User: The target is an HTH HARE-type domain-containing protein from a Lentisphaerota bacterium.

Target sequence: MRCERPLRNLRTGKEFTSKTFIIPPPPKRSLFEVAVEVLRLAKMPMNTREIIEWAIELKLWQPTGTKTPEQTLYGAIHRENKTKEQPRIVRSDLKGKFIYAGE

Starting binder sequence: QSLNQILIDLMVKLGGVLLFIIPDKNATKENMLDLVYAIFDGKIKILEEIKSKDPNKTVYIVRDSKGREFRVVLEKGPNSWAIIIRLIKPN

The predicted pose of the binder on its target:
């Protein structure tokens, strides 16, 4: 569920535009599919550690005792860029950070 | 019941997360904390601020008027802020 509406500061009355989302617990998905959604929602460049931290904060992914989720994600992003004509995650202008490249 | 309270209650019922994206690159952390108060209709108590190694991330633990506790994350990006709210302790 998502909507765009203002949030109004109760102390000052200043209004801010807000895109608001309710994110329900999702069905299980691969770490790569989770990363695509994190980048699409956040609309900001992130490295693999930041993507995973957001995924956990948004309850889109849970650690399973995997020792190297950052490496797993980095490998998946690399493979996507090698094999797909239209990768959904690409490198940004900021070194080591990725962005959503889908529609 | 306000729209913000309806959204919080729905998020709690679903066991999900509330995410607010504020596209204002000049807004401050104080502005975001004021918006957190607005989201809860001014009826929260900050129990704890959790320090992060990331200077763009601040975490609060808050308690609402119903005694529920939430994790609230303020994350600064280059052109926007994110406010992430989820339940950590029911009443």
């Amino acid at each position: 569920m998502r909507c765009e509406r203002p949030l109004r500061n109760l102390r000052t009355g200043k209004e801010f535009t807000s895109k608001t989302f309710i994110i329900p617990p999702p069905p299980k998905r691969s770490l790569f599919e989770v990363a695509v959604e994190v980048l699409r929602l956040a609309k900001m460049p992130m490295n693999t550690r930041e993507i995973i931290e957001w995924a956990i904060e948004l309850k889109l992914w849970q650690p399973t005792g995997t020792k190297t989720p950052e490496q797993t994600l980095y490998g998946a992003i690399h493979r996507e860029n090698k094999t797909k004509e239209q990768p959904r995650i690409v490198r940004s202008d900021l070194k080591g950070k990725f962005i959503y490249a889908g529609e | 019941q306000s729209l913000n309270q309806i959204l919080i209650d729905l998020m709690v019922k679903l066991g999900g997360v509330l995410l607010f994206i504020i596209p204002d690159k000049n807004a401050t952390k104080e502005n975001m904390l004021d918006l957190v108060y607005a989201i809860f209709d001014g009826k929260i108590k900050i129990l704890e601020e959790i320090k992060s190694k990331d200077p763009n991330k601040t975490v609060y633990i808050v308690r609402d008027s119903k005694g529920r506790e939430f994790r609230v994350v303020l994350e600064k990006g280059p052109n926007s802020w994110a406010i992430i709210i989820r339940l950590i302790k029911p009443n």

Model: Every structure described here, and every gain, loss or tie, is a computational estimate rather than a measurement.

User: What does P23→Y do in the binder's first strand?

Model: This mutant ranks better than the start. Proline only rests against target T17, whereas tyrosine forms a backbone hydrogen bond with it and also lies along S18 and K19. Proline has no backbone NH to donate, so replacing it probably lets the binder's strand pair further along the target's. Y23 is carried forward in the running best.

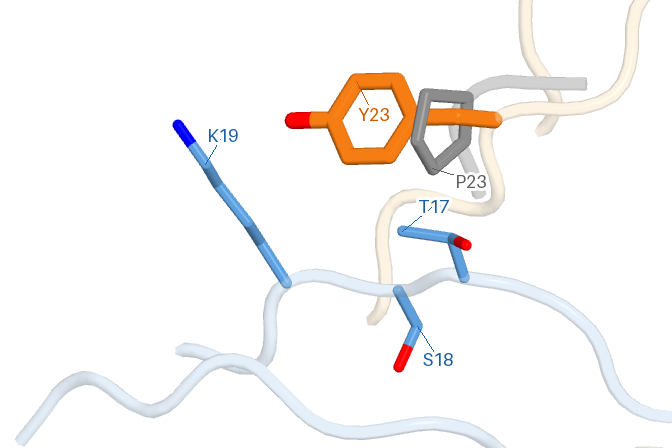
P23→Y beside target T17, S18 and K19, with the old side chain in gray, the new one in orange and target residues in blue. Dashes in these pictures mark polar contacts in a single prediction; only those that persist from model to model count as bonds in the text.

User: What about L14→S in the first helix, with P78→E in a loop?

Model: The pair underperforms the running best in silico. Position 14 only grazes target I22 and P25 either way. E78 gives up proline's contact with target M44, reaching P45 and L94 and forming a salt bridge with K97. Elsewhere, binder R86 loses its salt bridge to target E57. Neither change can be blamed individually, and both are dropped.

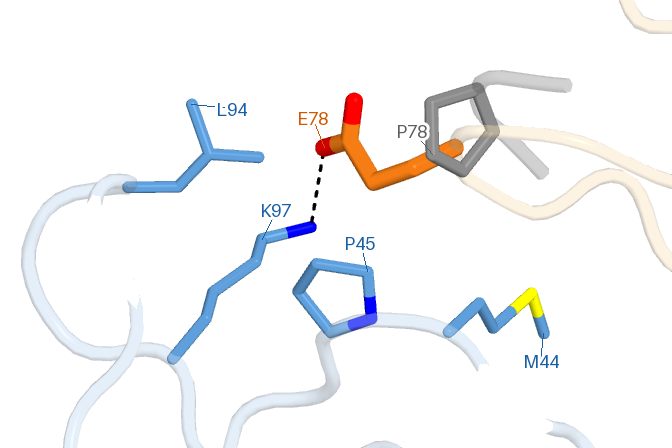
P78→E with target M44, P45, L94 and K97.

User: And L10→Y with L35→V, in the first and second helices?

Model: Together they rank about level with the running best. Tyrosine keeps the contact with target I22 but loses M1, while the shorter valine keeps target L7 and F16 but loses N9. Retaining those hydrophobic partners may be enough. The running best keeps both leucines.

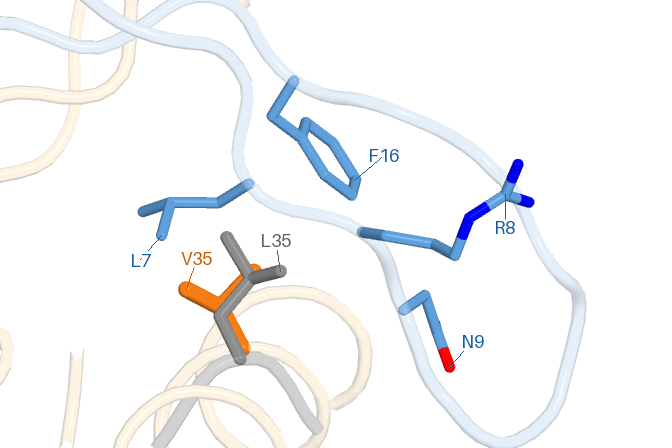
L35→V with target L7, R8, N9 and F16.

User: How do F20→H and I21→Q fare in the first strand?

Model: The ranking is essentially unchanged, so neither is kept. Like phenylalanine, histidine contacts target L7 and T20, and it adds S18 and a hydrogen bond to R5. Glutamine preserves the backbone pairing with target K19, touches F21 and hydrogen-bonds to the backbone of L41. The new polar bonds may only repay the cost of shedding water.

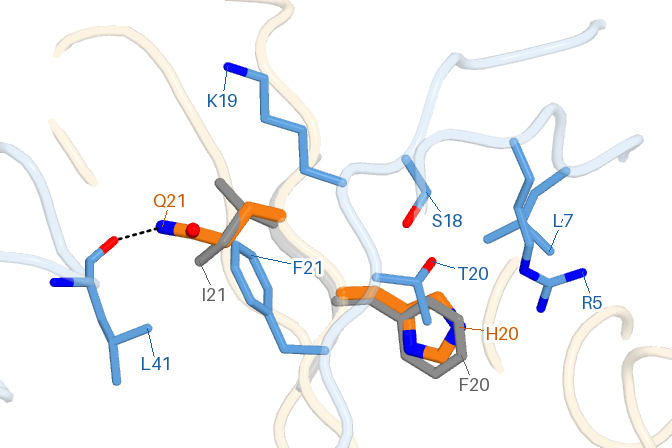
F20→H and I21→Q among target R5, L7, K19, T20, F21 and L41.

User: What happens with L18→K, in the same strand?

Model: The mutant is expected to be a far weaker binder, and it has no reliably predicted placement on the target. Leucine only brushes target T20, F21 and I22, so its contacts hardly explain such a drop. A charge may be poorly tolerated beside the paired strands, or the leucine may support the binder's own fold. L18 stays.

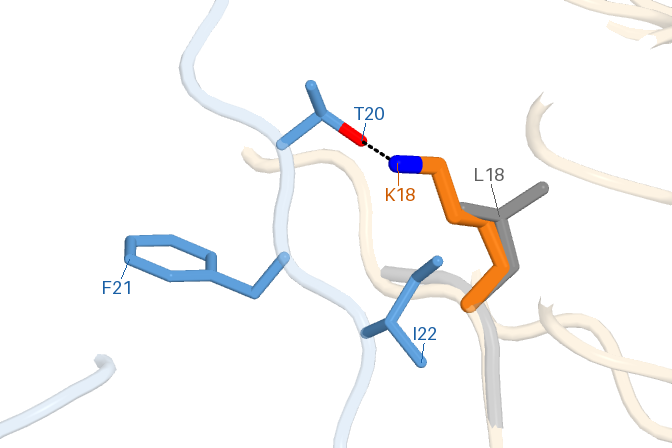
L18→K near target T20, F21 and I22.

User: And I84→V, in the fifth strand?

Model: It ranks worse and is discarded. Both side chains touch E57 and L58 on a target helix, so no partner is lost. Valine is one carbon smaller and may fill the space there less snugly.

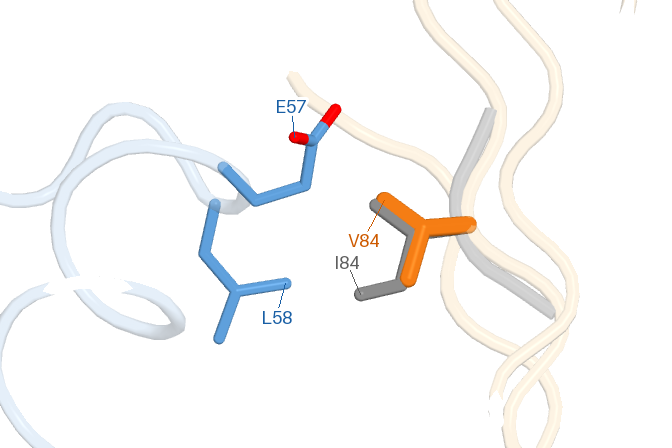
I84→V against target E57 and L58.

User: What does A38→D do in the second helix?

Model: It performs much like the running best in silico. Aspartate keeps alanine's contact with target L10, adds N9 and hydrogen-bonds to the L10 backbone, while binder I39 loses touch with target L7. This spot beside a target loop seems to accept a polar group without rewarding it, and alanine is retained.

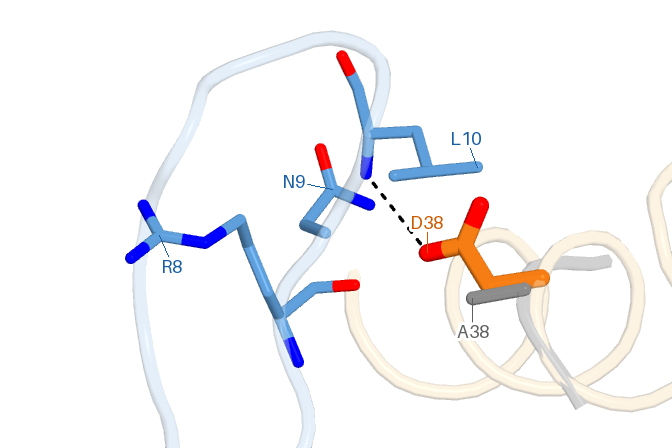
A38→D beside target R8, N9 and L10.

User: What about Y23→H with A27→F, in the following loop?

Model: This combination is expected to be a weaker binder. Phenylalanine settles against target F16, which alanine only skims, but histidine holds no lasting contact, giving up tyrosine's backbone bond to target T17 and its contacts with S18 and K19. That loss is a plausible cause, though the changes are not separated. Neither is kept.

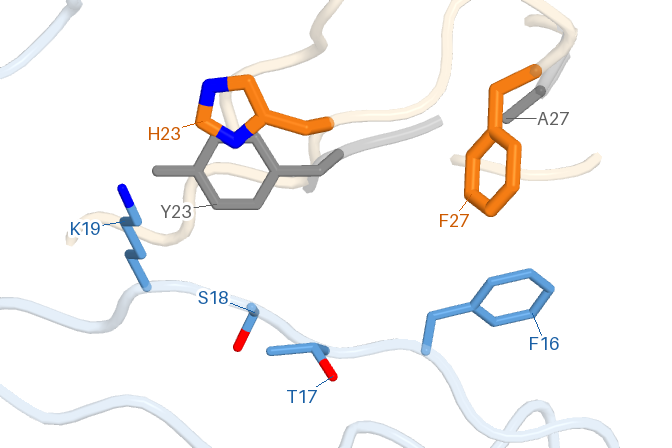
Y23→H and A27→F with target F16, T17, S18 and K19.

User: How does I22→Y compare, in the first strand?

Model: It underperforms by a wide margin in silico. Tyrosine still touches target F16, as isoleucine does, but the neighboring binder Y23 loses its backbone bond to target T17 and its contacts with T17 and S18. The bulkier ring probably pushes this end of the strand out of position, so I22 stays.

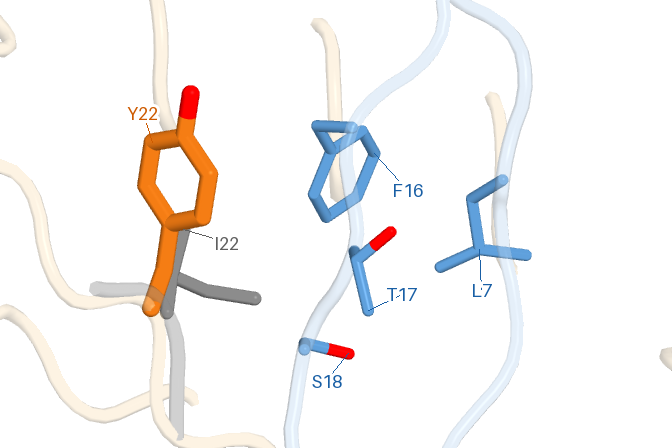
I22→Y among target L7, F16, T17 and S18.

User: And L3→V, in the first helix?

Model: The two designs rank about equally. Valine leans against target R5 just as leucine does, suggesting that a shorter hydrophobic side chain suffices here. The running best keeps leucine.

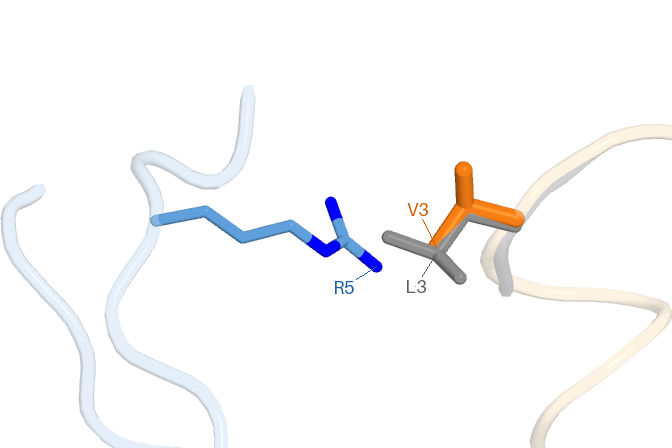
L3→V next to target R5.

User: What comes of L35→K in the second helix?

Model: A weaker binder is expected, so L35 stays. Leucine sits against target L7, N9 and F16, but lysine makes no persistent contact, and binder L3 and N4 also lose target R5. Since valine was tolerated here alongside L10→Y, this largely nonpolar patch seems to care more about hydrophobic character than exact size.

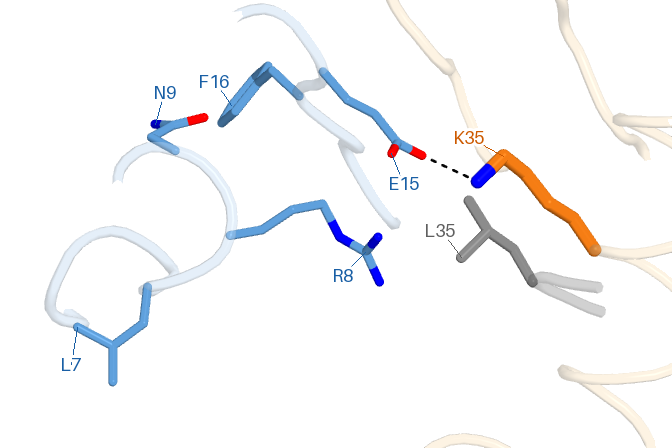
L35→K with target L7, N9 and F16.

User: What about L19→I in the first strand with K57→V in the third?

Model: The mutant ranks far worse, with no dependable binding arrangement predicted. In the running best, L19 pairs its backbone with target F21 and nestles among F21, I23, L41 and L58, while binder K57 forms a salt bridge with target E57. Isoleucine's branching could fit that pocket badly, and valine cannot form the bridge. Either might be responsible, and both are dropped.

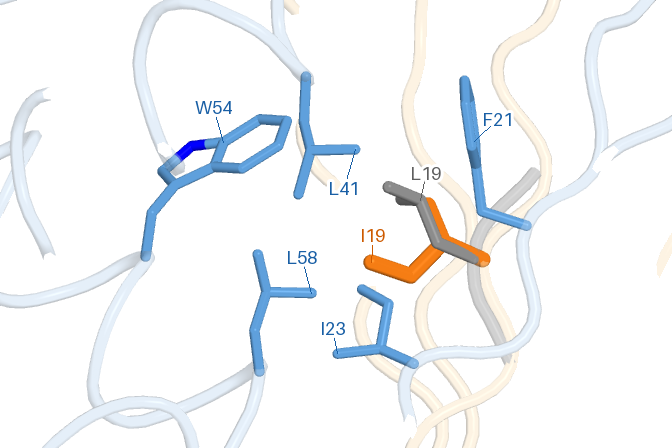
L19→I laid onto the earlier design's pose, with target F21, I23, L41, W54 and L58.

User: How does R71→K do in the fourth strand?

Model: It is expected to be a much weaker binder. Lysine retains arginine's salt bridge to target E57 and also rests against that residue, yet binder K57 loses its own bridge to E57, and binder L19 loses target L58. Arginine's longer, forked side chain may let both positive residues share the glutamate. R71 is retained.

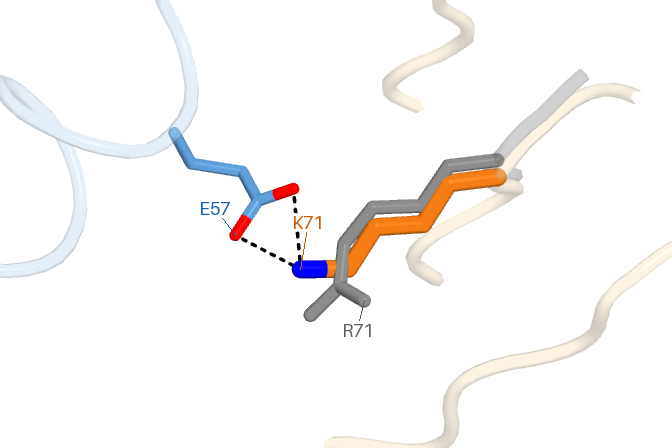
R71→K with target E57.

User: And L3→I with E30→D, in the first and second helices?

Model: In silico, this pair underperforms and is set aside. Isoleucine keeps the contact with target R5, but aspartate loses glutamate's salt bridge to target R11 and finds no stable partner. Its shorter reach is the likelier cause, given that valine was tolerated at position 3, although E30→D is not isolated.

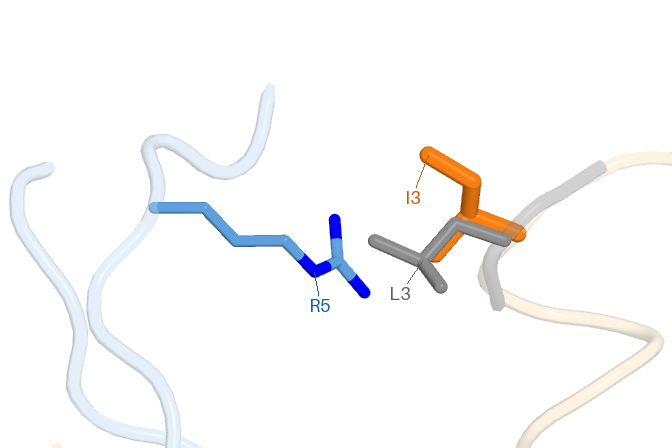
L3→I next to target R5.

User: What does K57→M do on its own?

Model: It ranks far below the running best, and the prediction cannot place it on the target with confidence. Methionine is similar to lysine in length but uncharged, so it cannot form the salt bridge to target E57. That points to the charge as important, and suggests K57→V could have been enough for the earlier drop with L19→I. K57 stays.

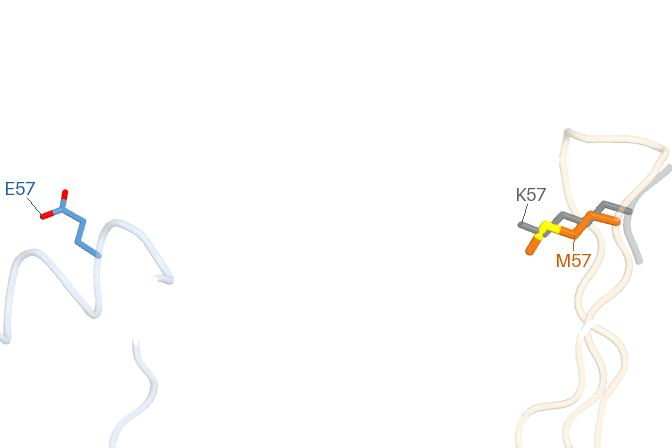
K57→M with target E57.

User: What about D24→A in the loop after the first strand, with N31→E in the second helix?

Model: This mutant outperforms the running best in silico and replaces it. The salt bridge to target K14 passes from D24 to E31, and both positions still touch target F16. Binder A27 and M32 now contact F16 too. Moving the charge may let the loop and helix close around that ring, but the credit belongs to the pair.

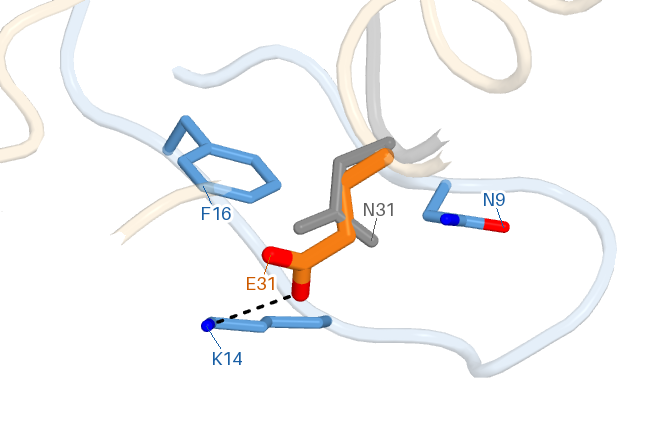
N31→E with target N9, K14 and F16.

User: And E75→R, in the fourth strand?

Model: It is expected to be a stronger binder, and it becomes the running best. Glutamate only lies against target W54. Arginine keeps that contact and adds salt bridges to target E53 and E57. Reversing the charge probably helps because this face of the target helix is acidic.

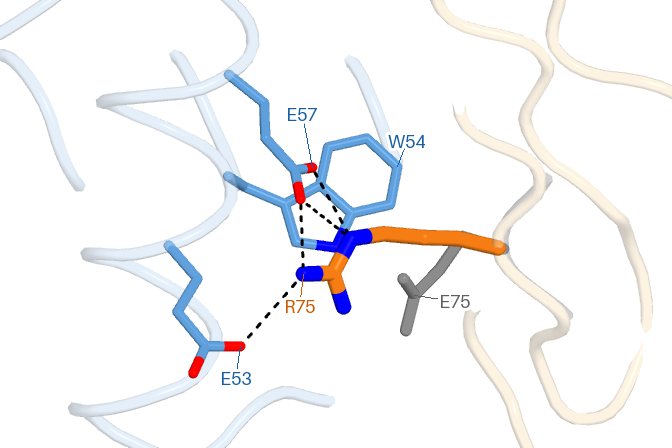
E75→R with target E53, W54 and E57.

User: Which design is best overall?

Model: The one carrying P23→Y, D24→A, N31→E and E75→R. It ranks far better than the start and has a confidently predicted interface, though whether it really binds is unknown.

Its sequence: QSLNQILIDLMVKLGGVLLFIIYAKNATKEEMLDLVYAIFDGKIKILEEIKSKDPNKTVYIVRDSKGREFRVVLRKGPNSWAIIIRLIKPN

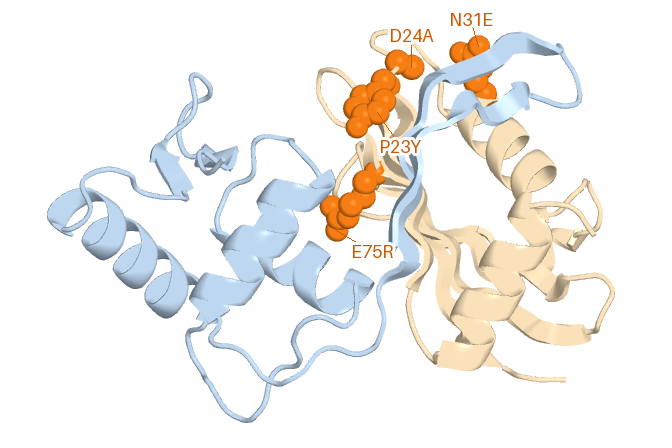
The final complex, with the target in pale blue, the binder in pale orange and side chains that differ from the start as orange spheres.

User: What does this target want from a binder?

Model: The predictions favor a strand that pairs backbone to backbone with target T17, K19, F21 and I23, through binder positions 23, 21, 19 and 17. Tyrosine is preferred to proline at 23, and L19 sits in the hydrophobic pocket by target F21 and L58. Around target F16, they favor isoleucine at binder 22 and a nonpolar side chain at 35. E31, together with A24, suits target K14, and binder D34 pairs with target R11.

Facing the target's acidic helix, they favor positive charge from binder K57 and R75, with I84 covering target L58. Arginine is also preferred at 71, although its own salt bridge is absent from the final model. Binder positions 3 and 38 look more forgiving.

The changes to avoid, by these predictions, are lysine at binder 18, 35 or 71, a bulky ring at 22, a smaller side chain at 84 and loss of the charge at 57.